The target is a lipid/polyisoprenoid-binding YceI-like domain-containing protein from Bacillales, possibly just one domain of it.

Target sequence: MTSFKLDKVHSGVGFQVKHMMVSKAKGEFKDFDVEIEGDLNHLEGLRVNVKIDTSSIDTNNEDRDAHLRSPDFFDADSFPAIKIQSESIKKLSDEEYEMTANVTIKDVTKKEKFFIEYNGTSKNPMDGSTVTGFDVEGKINREQYGLTWNAALETGGVLVGKDVKLLANFEFIVE

Starting nanobody, numbered sequentially along the chain: EVQLVESGGGVVQPGGSLRLSCVASRIDVSKRWMAWYRQTPGNQRDWLATIYLGDYTGYADSVKGRFTVSRDNAKNTVYLQMNSLRPEDTALYYCRDWDHFYWGQGTLVTVSS

Folding the sequences together gives this model.
């Protein structure tokens, strides 16, 4: 059984959507927690729980971020967290895994698949700690969760895509 | 204070069935992820099943097809229907609000001839 301690400084939860169908708009969630239970020797047996603070959304535009937190979108006062619980993890190759997880955004839960790249372990030469890292990619349809507002409507109704690409990286101190 | 009271455990033969109940107070089970776990002596608690918002459910592979989680929102109660029980299902069973790390006393299930 491995102890996993999230290193938030070296971790990030990001997303991208297509803007006007020719470019990408990007954002991140600044506040999140990840719990992992299991053993690094058996990644398919891991249990993963993620909690993302929806009020921490940051697209580098304060007016847009306030709108995204409002009842018109996330309604962060009523639904403060995006929650994710893994159901199964399947090995695809030596470094690659597919996680099937249940995701709740607002009051809607859907089963989603995430592609995970395992980056192995390293020792920190300064303190002897062992660290491990994962890169995570997923794609969700925001309209399935009732997030049907076009997030860029404040720019004159410019079309923003329904598919949200999730790009995250996580580092853990492990024992 | 949130309180979850598990009940319905007992002694049953292999192949038998039991229905566990979890009555909640001070939370609304319809607005929470409610989960079942079990624990054998000397081991960590194992996740079994979760009922999510919108009555969507998820199961660990070890119980999938044999166990069913459900809830009755009018009674503020979560259920675990356990079918085709095996000796390795012998454990203390716990109900949990996913957002809280509070564990009650659980309800004991013994599967033995």
């Amino acid at each position: 059984m491995t102890s996993f301690k999230l290193d938030k400084v070296h971790s990030g939860v990001g997303f991208q959507v297509k803007h006007m169908m020719v470019s990408k708009a990007k954002g991140e969630f600044k506040d999140f927690d990840v719990e992992i239970e299991g053993d690094l020797n058996h990644l398919e047996g891991l249990r993963v729980n993620v909690k993302i603070d929806t009020s921490s959304i940051d697209t580098n535009n304060e007016d847009r971020d306030a709108h995204l937190r409002s009842p018109d979108f996330f309604d962060a006062d009523s639904f403060p967290a995006i929650k994710i619980q893994s159901e199964s993890i399947k090995k695809l190759s030596d470094e690659e895994y597919e996680m099937t997880a249940n995701v709740t955004i607002k009051d809607v839960t859907k089963k989603e698949k995430f592609f995970i790249e395992y980056n192995g372990t390293s020792k920190n030469p300064m303190d002897g700690s062992t660290v491990t890292g994962f890169d995570v990619e997923g794609k969700i349809n925001r309209e399935q969760y009732g997030l049907t507002w076009n997030a860029a409507l404040e720019t004159g109704g410019v079309l923003v895509g329904k598919d949200v690409k999730l790009l995250a990286n996580f580092e853990f101190i492990v024992e | 204070e949130v309180q979850l009271v598990e009940s319905g455990g007992g002694v049953v033969q292999p192949g038998g069935s039991l229905r566990l109940s979890c009555v909640a107070s001070r939370i609304d089970v319809s607005k929470r992820w409610m989960a079942w776990y079990r624990q054998t002596p000397g081991n960590q608690r194992d996740w079994l099943a979760t009922i999510y918002l919108g009555d969507y459910t998820g199961y660990a592979d070890s119980v999938k097809g044999r166990f069913t989680v459900s809830r009755d929102n009018a009674k503020n109660t979560v259920y675990l229907q356990m079918n085709s029980l095996r000796p390795e299902d012998t454990a203390l069973y716990y109900c949990r609000d996913w957002d809280h790390f509070y564990w009650g006393q659980g309800t004991l299930v013994t599967v033995s001839s």

All structures and effects on binding here are computed predictions, not measurements.

## Variant 1: position 99

In the nanobody's CDR3, Asp99 forms salt bridges with the target's Lys51 and Lys83. What happens on changing aspartate 99 to tyrosine?

Result: Predicted binding is greatly reduced, and no reliable complex emerges. The lysines probably need the negative charge that tyrosine lacks.

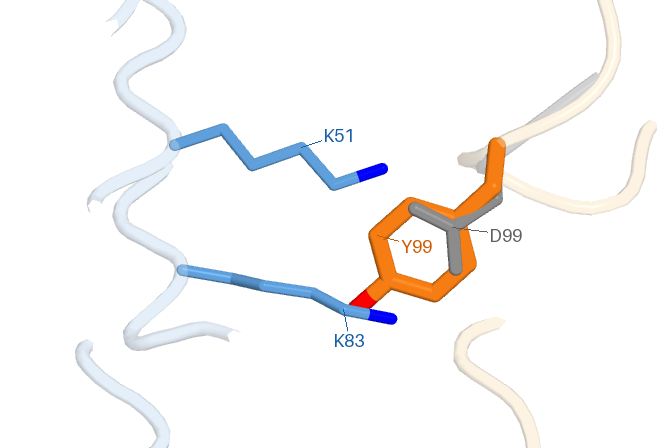
Aspartate 99 to tyrosine, overlaid on the earlier pose by Lys51 and Lys83, with the old side chain gray, the new orange and target residues blue. Each close-up shows one of several predicted models, with close polar atoms joined by dashes; the discussion ignores those that don't recur across predictions.

## Variant 2: positions 59 and 99

The backbone of CDR2's Tyr59 hydrogen-bonds to target Glu87. How does tyrosine 59 to histidine fare alongside aspartate 99 to glutamine, at the lysine-binding position?

Result: The pair comes out far behind in the prediction, with no dependable pose. Lost charge is a plausible cause, though either mutation could contribute.

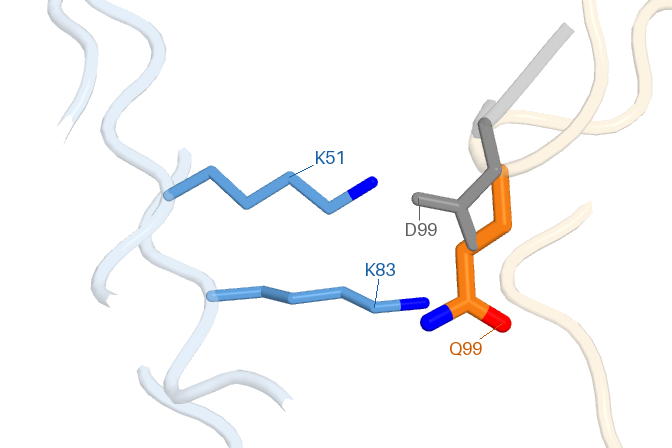
Aspartate 99 to glutamine, overlaid on the earlier pose by target Lys51 and Lys83.

## Variant 3: position 52

Tyr52 in CDR2 hydrogen-bonds to the target's Gln85 and Asn102 and rests against Asn102 and Thr109. What does tyrosine 52 to phenylalanine do?

Result: It is expected to reduce affinity sharply, and the binder's placement becomes uncertain. Only the hydroxyl is removed, suggesting that its hydrogen bonds matter.

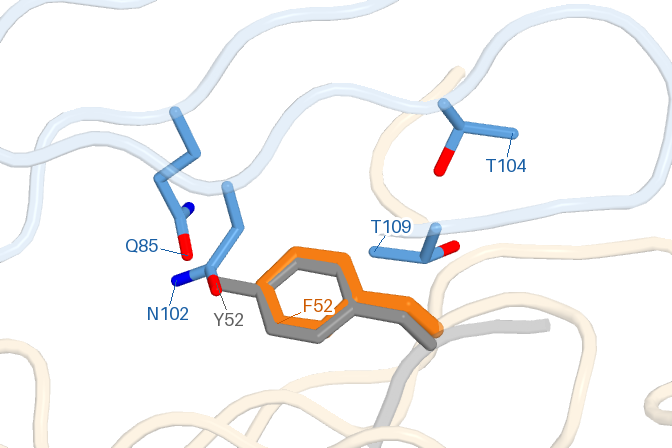
Tyrosine 52 to phenylalanine, with target Gln85, Asn102, Thr104 and Thr109.

## Variant 4: position 53

Neighboring Leu53 lies against target Thr104 and Asp107, and its backbone hydrogen-bonds to Thr109. How does leucine 53 to threonine compare?

Result: Predicted binding is improved, and this becomes the working design. Thr53 keeps the backbone bond and the Asp107 contact, with Thr104 packing absent here but present in later models. A smaller, polar side chain may suit this polar patch better.

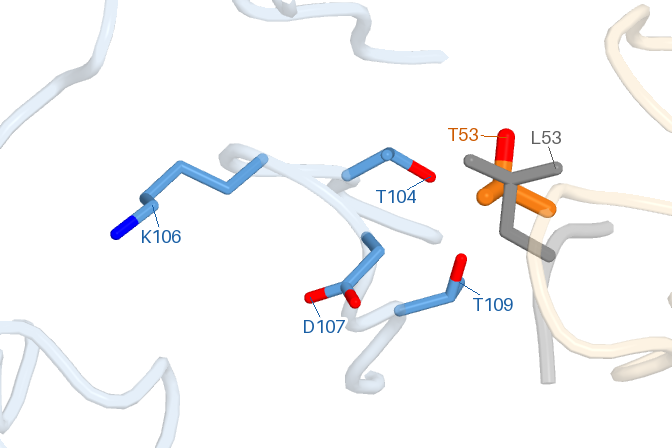
Leucine 53 to threonine, with target Thr104, Lys106, Asp107 and Thr109.

## Variant 5: position 101

CDR3's Phe101 presses against target Glu35. What follows from phenylalanine 101 to histidine?

Result: The mutation is expected to enhance affinity and joins the working design. His101 only grazes Glu35, so the gain may come from having a more polar ring beside a charged group.

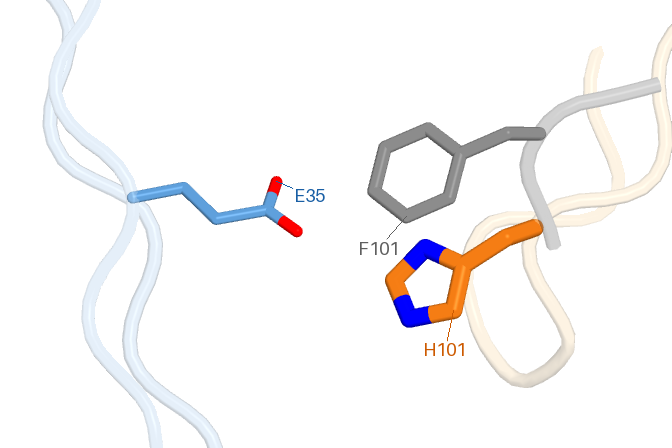
Phenylalanine 101 to histidine, with target Glu35.

## Variant 6: position 54

Gly54 in CDR2 just brushes target Asp107. What is the effect of glycine 54 to histidine?

Result: Predicted binding falls steeply, without a trustworthy pose. The ring may crowd the target, or the loop may need a backbone shape that glycine adopts most easily.

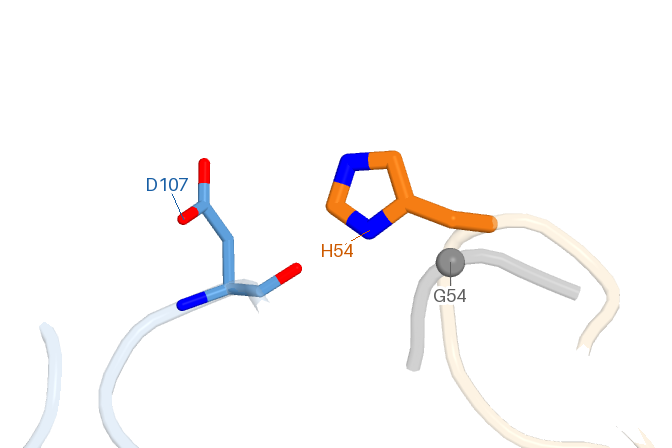
Glycine 54 to histidine, overlaid on the earlier pose by target Asp107.

## Variant 7: position 53

The working design's Thr53 contacts target Thr104 and Asp107 and has a backbone bond to Thr109. Does threonine 53 to serine make a difference?

Result: Predicted binding is essentially unchanged, so threonine stays. Ser53 loses the Thr104 packing but keeps the rest, suggesting that threonine's methyl group adds little.

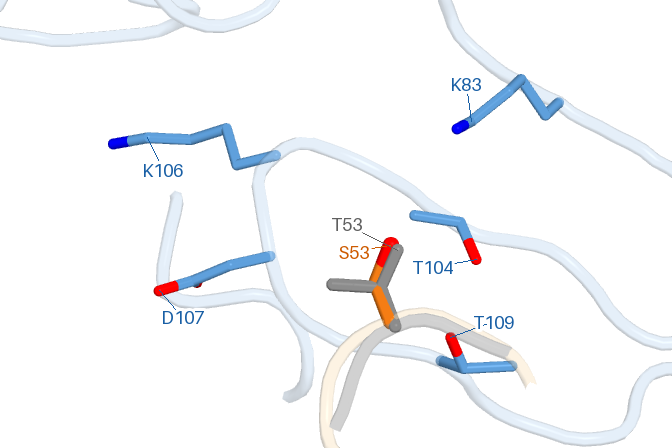
Threonine 53 to serine, with target Thr104, Asp107 and Thr109.

## Variant 8: position 101

The binder's His101 makes only glancing contact with target Glu35. What about histidine 101 to isoleucine?

Result: The variant comes out behind in the prediction, and histidine remains. Ile101 has no persistent target contact. Like phenylalanine, it may be too hydrophobic for a spot beside glutamate.

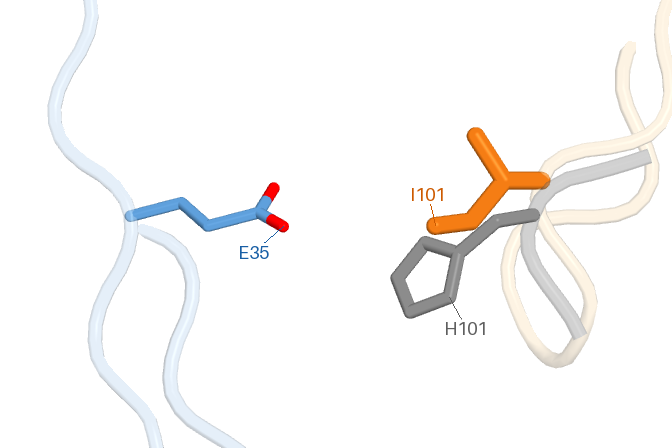
Histidine 101 to isoleucine, with target Glu35.

## Variant 9: positions 32 and 96

CDR1's Arg32 has no lasting target contact, while CDR3's Arg96 skims target Glu35. How do arginine 32 to asparagine and arginine 96 to lysine perform together?

Result: Predicted binding is improved, and both enter the working design. Asn32 is still out of contact and Lys96 still skims Glu35. The contacts do not explain the gain, and neither mutation can be credited alone.

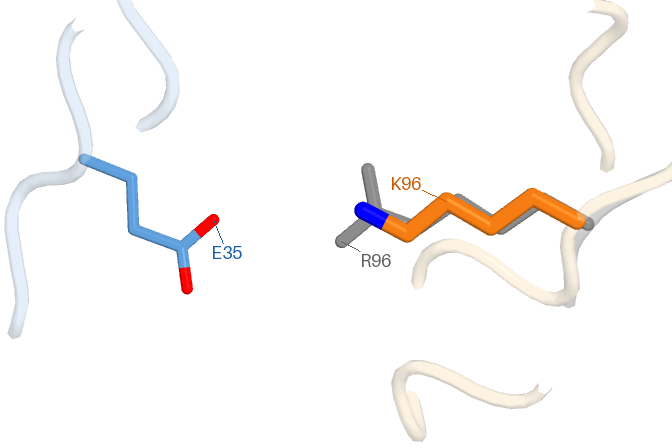
Arginine 96 to lysine, with target Glu35.

## Variant 10: position 58

Gly58 in CDR2 lightly touches the target's Glu87 and Asn102. What would glycine 58 to aspartate do?

Result: A large loss of affinity is predicted, with no convincing docked arrangement. Aspartate probably brings both unwanted bulk and a negative charge close to Glu87.

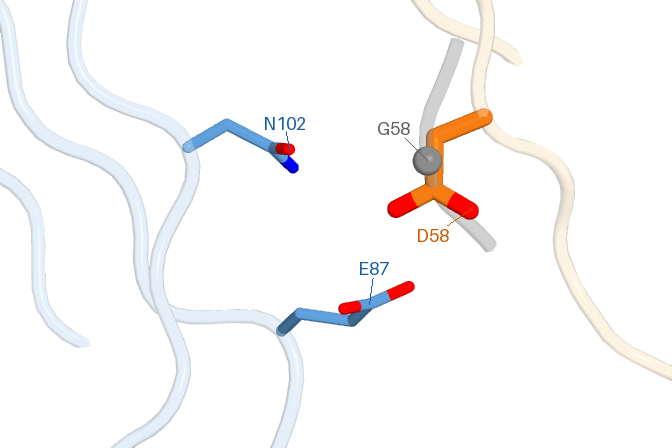
Glycine 58 to aspartate, with target Glu87 and Asn102.

## Variant 11: positions 33 and 53

CDR1's Trp33 covers target Lys83, Ile84, Gln85 and Thr104 and hydrogen-bonds to Thr104, while Thr53 meets Thr104, Asp107 and Thr109. What comes of tryptophan 33 to isoleucine with threonine 53 to arginine?

Result: The variant falls far behind in the prediction and docks differently. Ile33 grazes the target's His67 and Asp72, and Arg53 forms a salt bridge with Asp72. Losing the broad indole ring, lengthening residue 53, or both may undo the original fit.

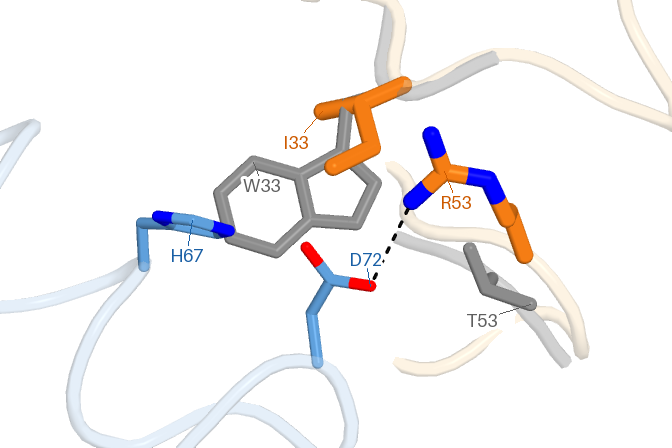
Tryptophan 33 to isoleucine and threonine 53 to arginine by target His67 and Asp72, with the old binder overlaid on the new pose.

## Variant 12: position 52

The binder's Tyr52 still engages target Gln85, Asn102 and Thr109. How is tyrosine 52 to arginine received?

Result: Predicted binding is much reduced, and the model finds no credible pose. Arginine can donate hydrogen bonds, but its flexible, charged chain probably cannot replace a rigid ring with a well-placed hydroxyl.

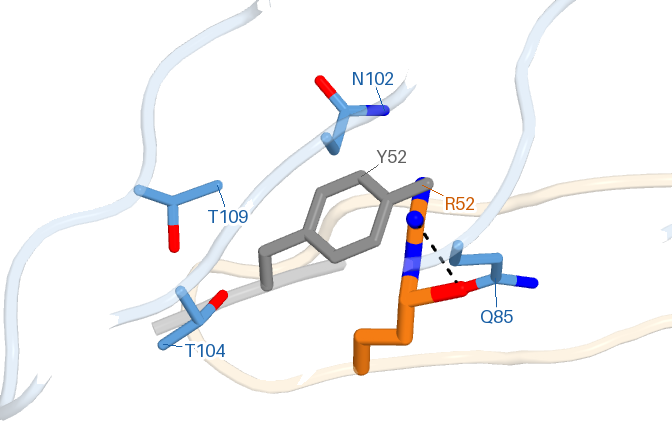
Tyrosine 52 to arginine, with target Gln85, Asn102, Thr104 and Thr109.

## Variant 13: positions 56 and 99

CDR2's Tyr56 leans on target Asn102, Thr109 and Lys111. Asp99 now has a backbone hydrogen bond to target Lys51, plus packing and a salt bridge with Lys83. What happens with tyrosine 56 to glutamine and aspartate 99 to threonine?

Result: Together they are expected to reduce affinity greatly, leaving the pose unresolved. An aromatic surface and a charge disappear at once, so their shares of the loss are unknown.

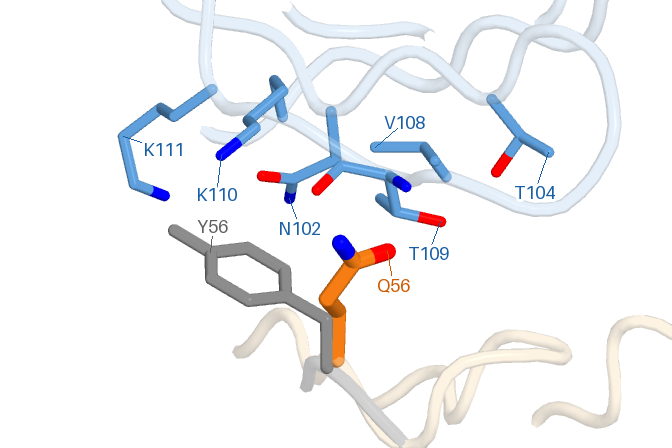
Tyrosine 56 to glutamine, overlaid on the earlier pose by target Asn102, Thr109 and Lys111.

## Variant 14: positions 52 and 53

The binder's Tyr52 hydrogen-bonds to target Gln85 and Asn102, and Thr53 sits against Thr104 and Asp107. How does tyrosine 52 to phenylalanine fare with threonine 53 to glutamine?

Result: The combination trails far behind in the prediction. Phe52 packs against Gln85, Asn102 and Thr109 without hydrogen bonding. Gln53 gains a hydrogen bond to target Lys83 and keeps Thr104 and Thr109, but leaves Asp107. In the framework, Gln44 loses target Met1 and Trp47 loses Gln85, suggesting a wider disturbance that the new bond cannot offset.

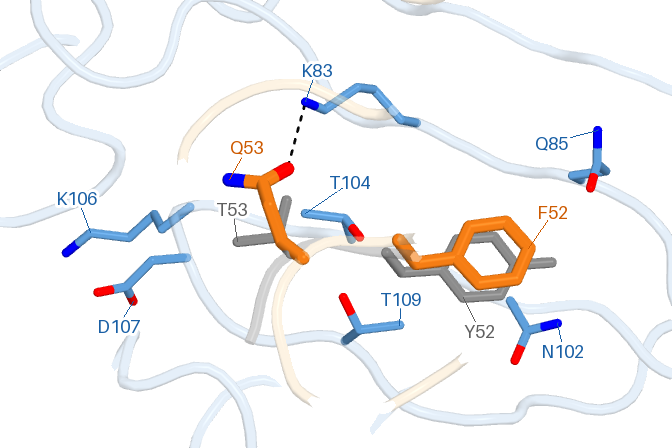
Tyrosine 52 to phenylalanine and threonine 53 to glutamine, with target Lys83, Gln85, Asn102, Thr104 and Thr109.

## Variant 15: positions 59 and 99

The binder's Tyr59 reaches target Glu87 through its backbone, and Asp99 holds Lys51 and Lys83. What about tyrosine 59 to histidine with aspartate 99 to asparagine?

Result: Predicted binding drops heavily, with no reliable placement. Asparagine resembles aspartate in shape but is neutral, which points toward charge, although His59 may also contribute.

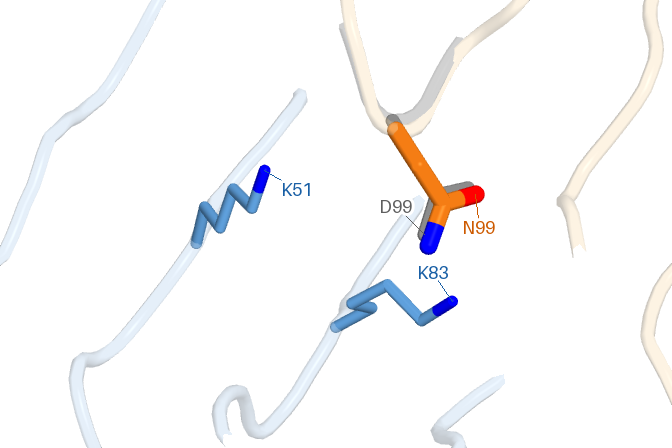
Aspartate 99 to asparagine, overlaid on the earlier pose by target Lys51 and Lys83.

## Variant 16: position 31

Lys31 in CDR1 has only marginal contact with target Lys83. What does lysine 31 to tyrosine bring?

Result: The variant comes out far behind in the prediction. Tyr31 settles against target Phe79 and Asp107, but the binder's Trp47 loses its Gln85 hydrogen bond and Glu87 packing, and Tyr59 loses its bond to Glu87. The new contacts may tilt the binder away from established ones.

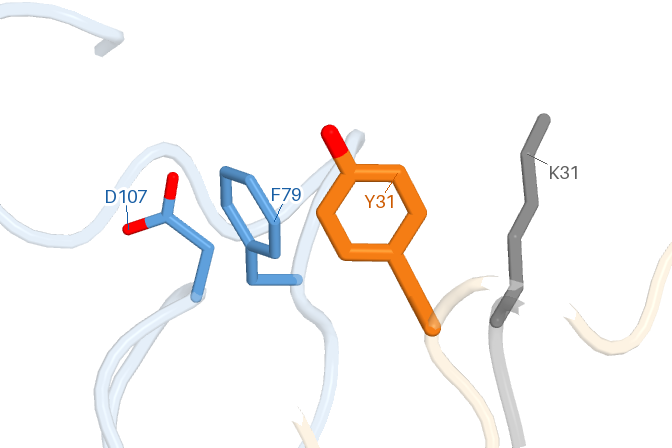
Lysine 31 to tyrosine, with target Phe79 and Asp107.

## Variant 17: position 99

The binder's Asp99 keeps its salt bridge with target Lys83 and backbone bond to Lys51. What does aspartate 99 to glutamine do alone?

Result: Predicted binding is severely reduced, and no dependable complex forms. This mutation suffices without any change at position 59. Every replacement tried at 99 is neutral and fares poorly in the prediction, supporting a need for negative charge.

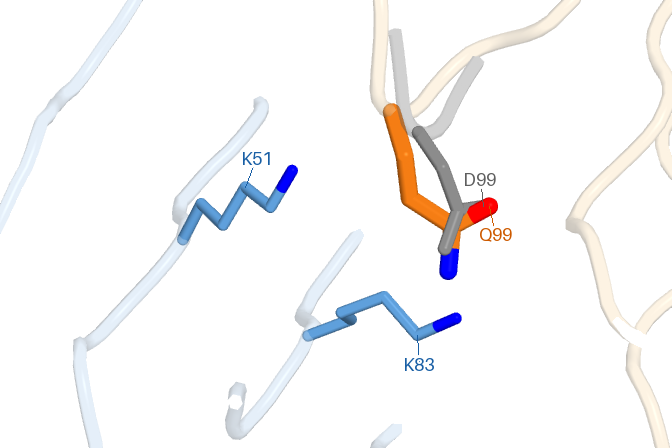
Aspartate 99 to glutamine, overlaid on the earlier pose by target Lys51 and Lys83.

## Variant 18: position 52

In the current working design, Tyr52 hydrogen-bonds to target Gln85 and Asn102 and packs against Asn102 and Thr109. How does tyrosine 52 to phenylalanine behave by itself in this background?

Result: Predicted binding is reduced, though less drastically than in variant 3, and tyrosine stays. Phe52 keeps the packing but not the hydrogen bonds. The binder's Tyr37 gains a hydrogen bond to target Glu37, while Trp47 loses its Gln85 bond and Glu87 packing and Tyr56 leaves Asn102. The hydroxyl seems to help seat its neighbors.

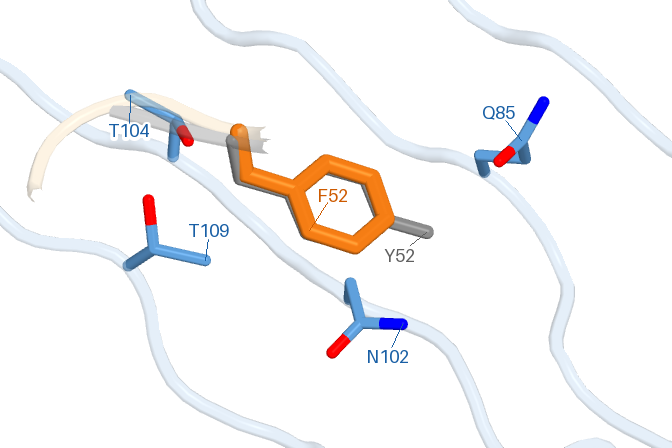
Tyrosine 52 to phenylalanine, with target Gln85, Asn102, Thr104 and Thr109.

## What the predictions favor

The best design is variant 9, carrying leucine 53 to threonine, phenylalanine 101 to histidine, arginine 32 to asparagine and arginine 96 to lysine. Its interface is confidently modelled, and its predicted binding is far better than the starting nanobody's.

Final sequence: EVQLVESGGGVVQPGGSLRLSCVASRIDVSKNWMAWYRQTPGNQRDWLATIYTGDYTGYADSVKGRFTVSRDNAKNTVYLQMNSLRPEDTALYYCKDWDHHYWGQGTLVTVSS

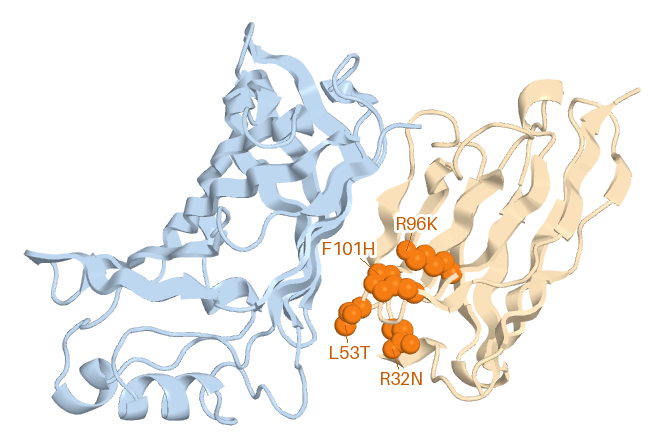
The final complex, with the target pale blue, the binder pale orange and mutated side chains as orange spheres.

The predictions favor a binder that covers the target's strands with aromatic side chains, several of which also hydrogen-bond. Trp33 spans Lys83 to Gln85 and Thr104, Trp47 meets Arg47, Gln85 and Glu87, Tyr56 covers Asn102, Thr109 and Lys111, and Trp98 engages Asn49 and Lys83, though none was changed alone. Binder Thr50 and the Tyr59 backbone add hydrogen bonds to target Gln85 and Glu87.

The clearest predicted needs are a negative charge at binder position 99, facing target Lys51 and Lys83, and tyrosine with its hydroxyl at 52, facing Gln85 and Asn102. Small polar residues are favored at 53, and histidine over hydrophobic residues at 101. The predictions argue against neutralizing 99, replacing the glycines at 54 and 58, or adding an aromatic ring at 31, where new contacts come at the expense of established ones.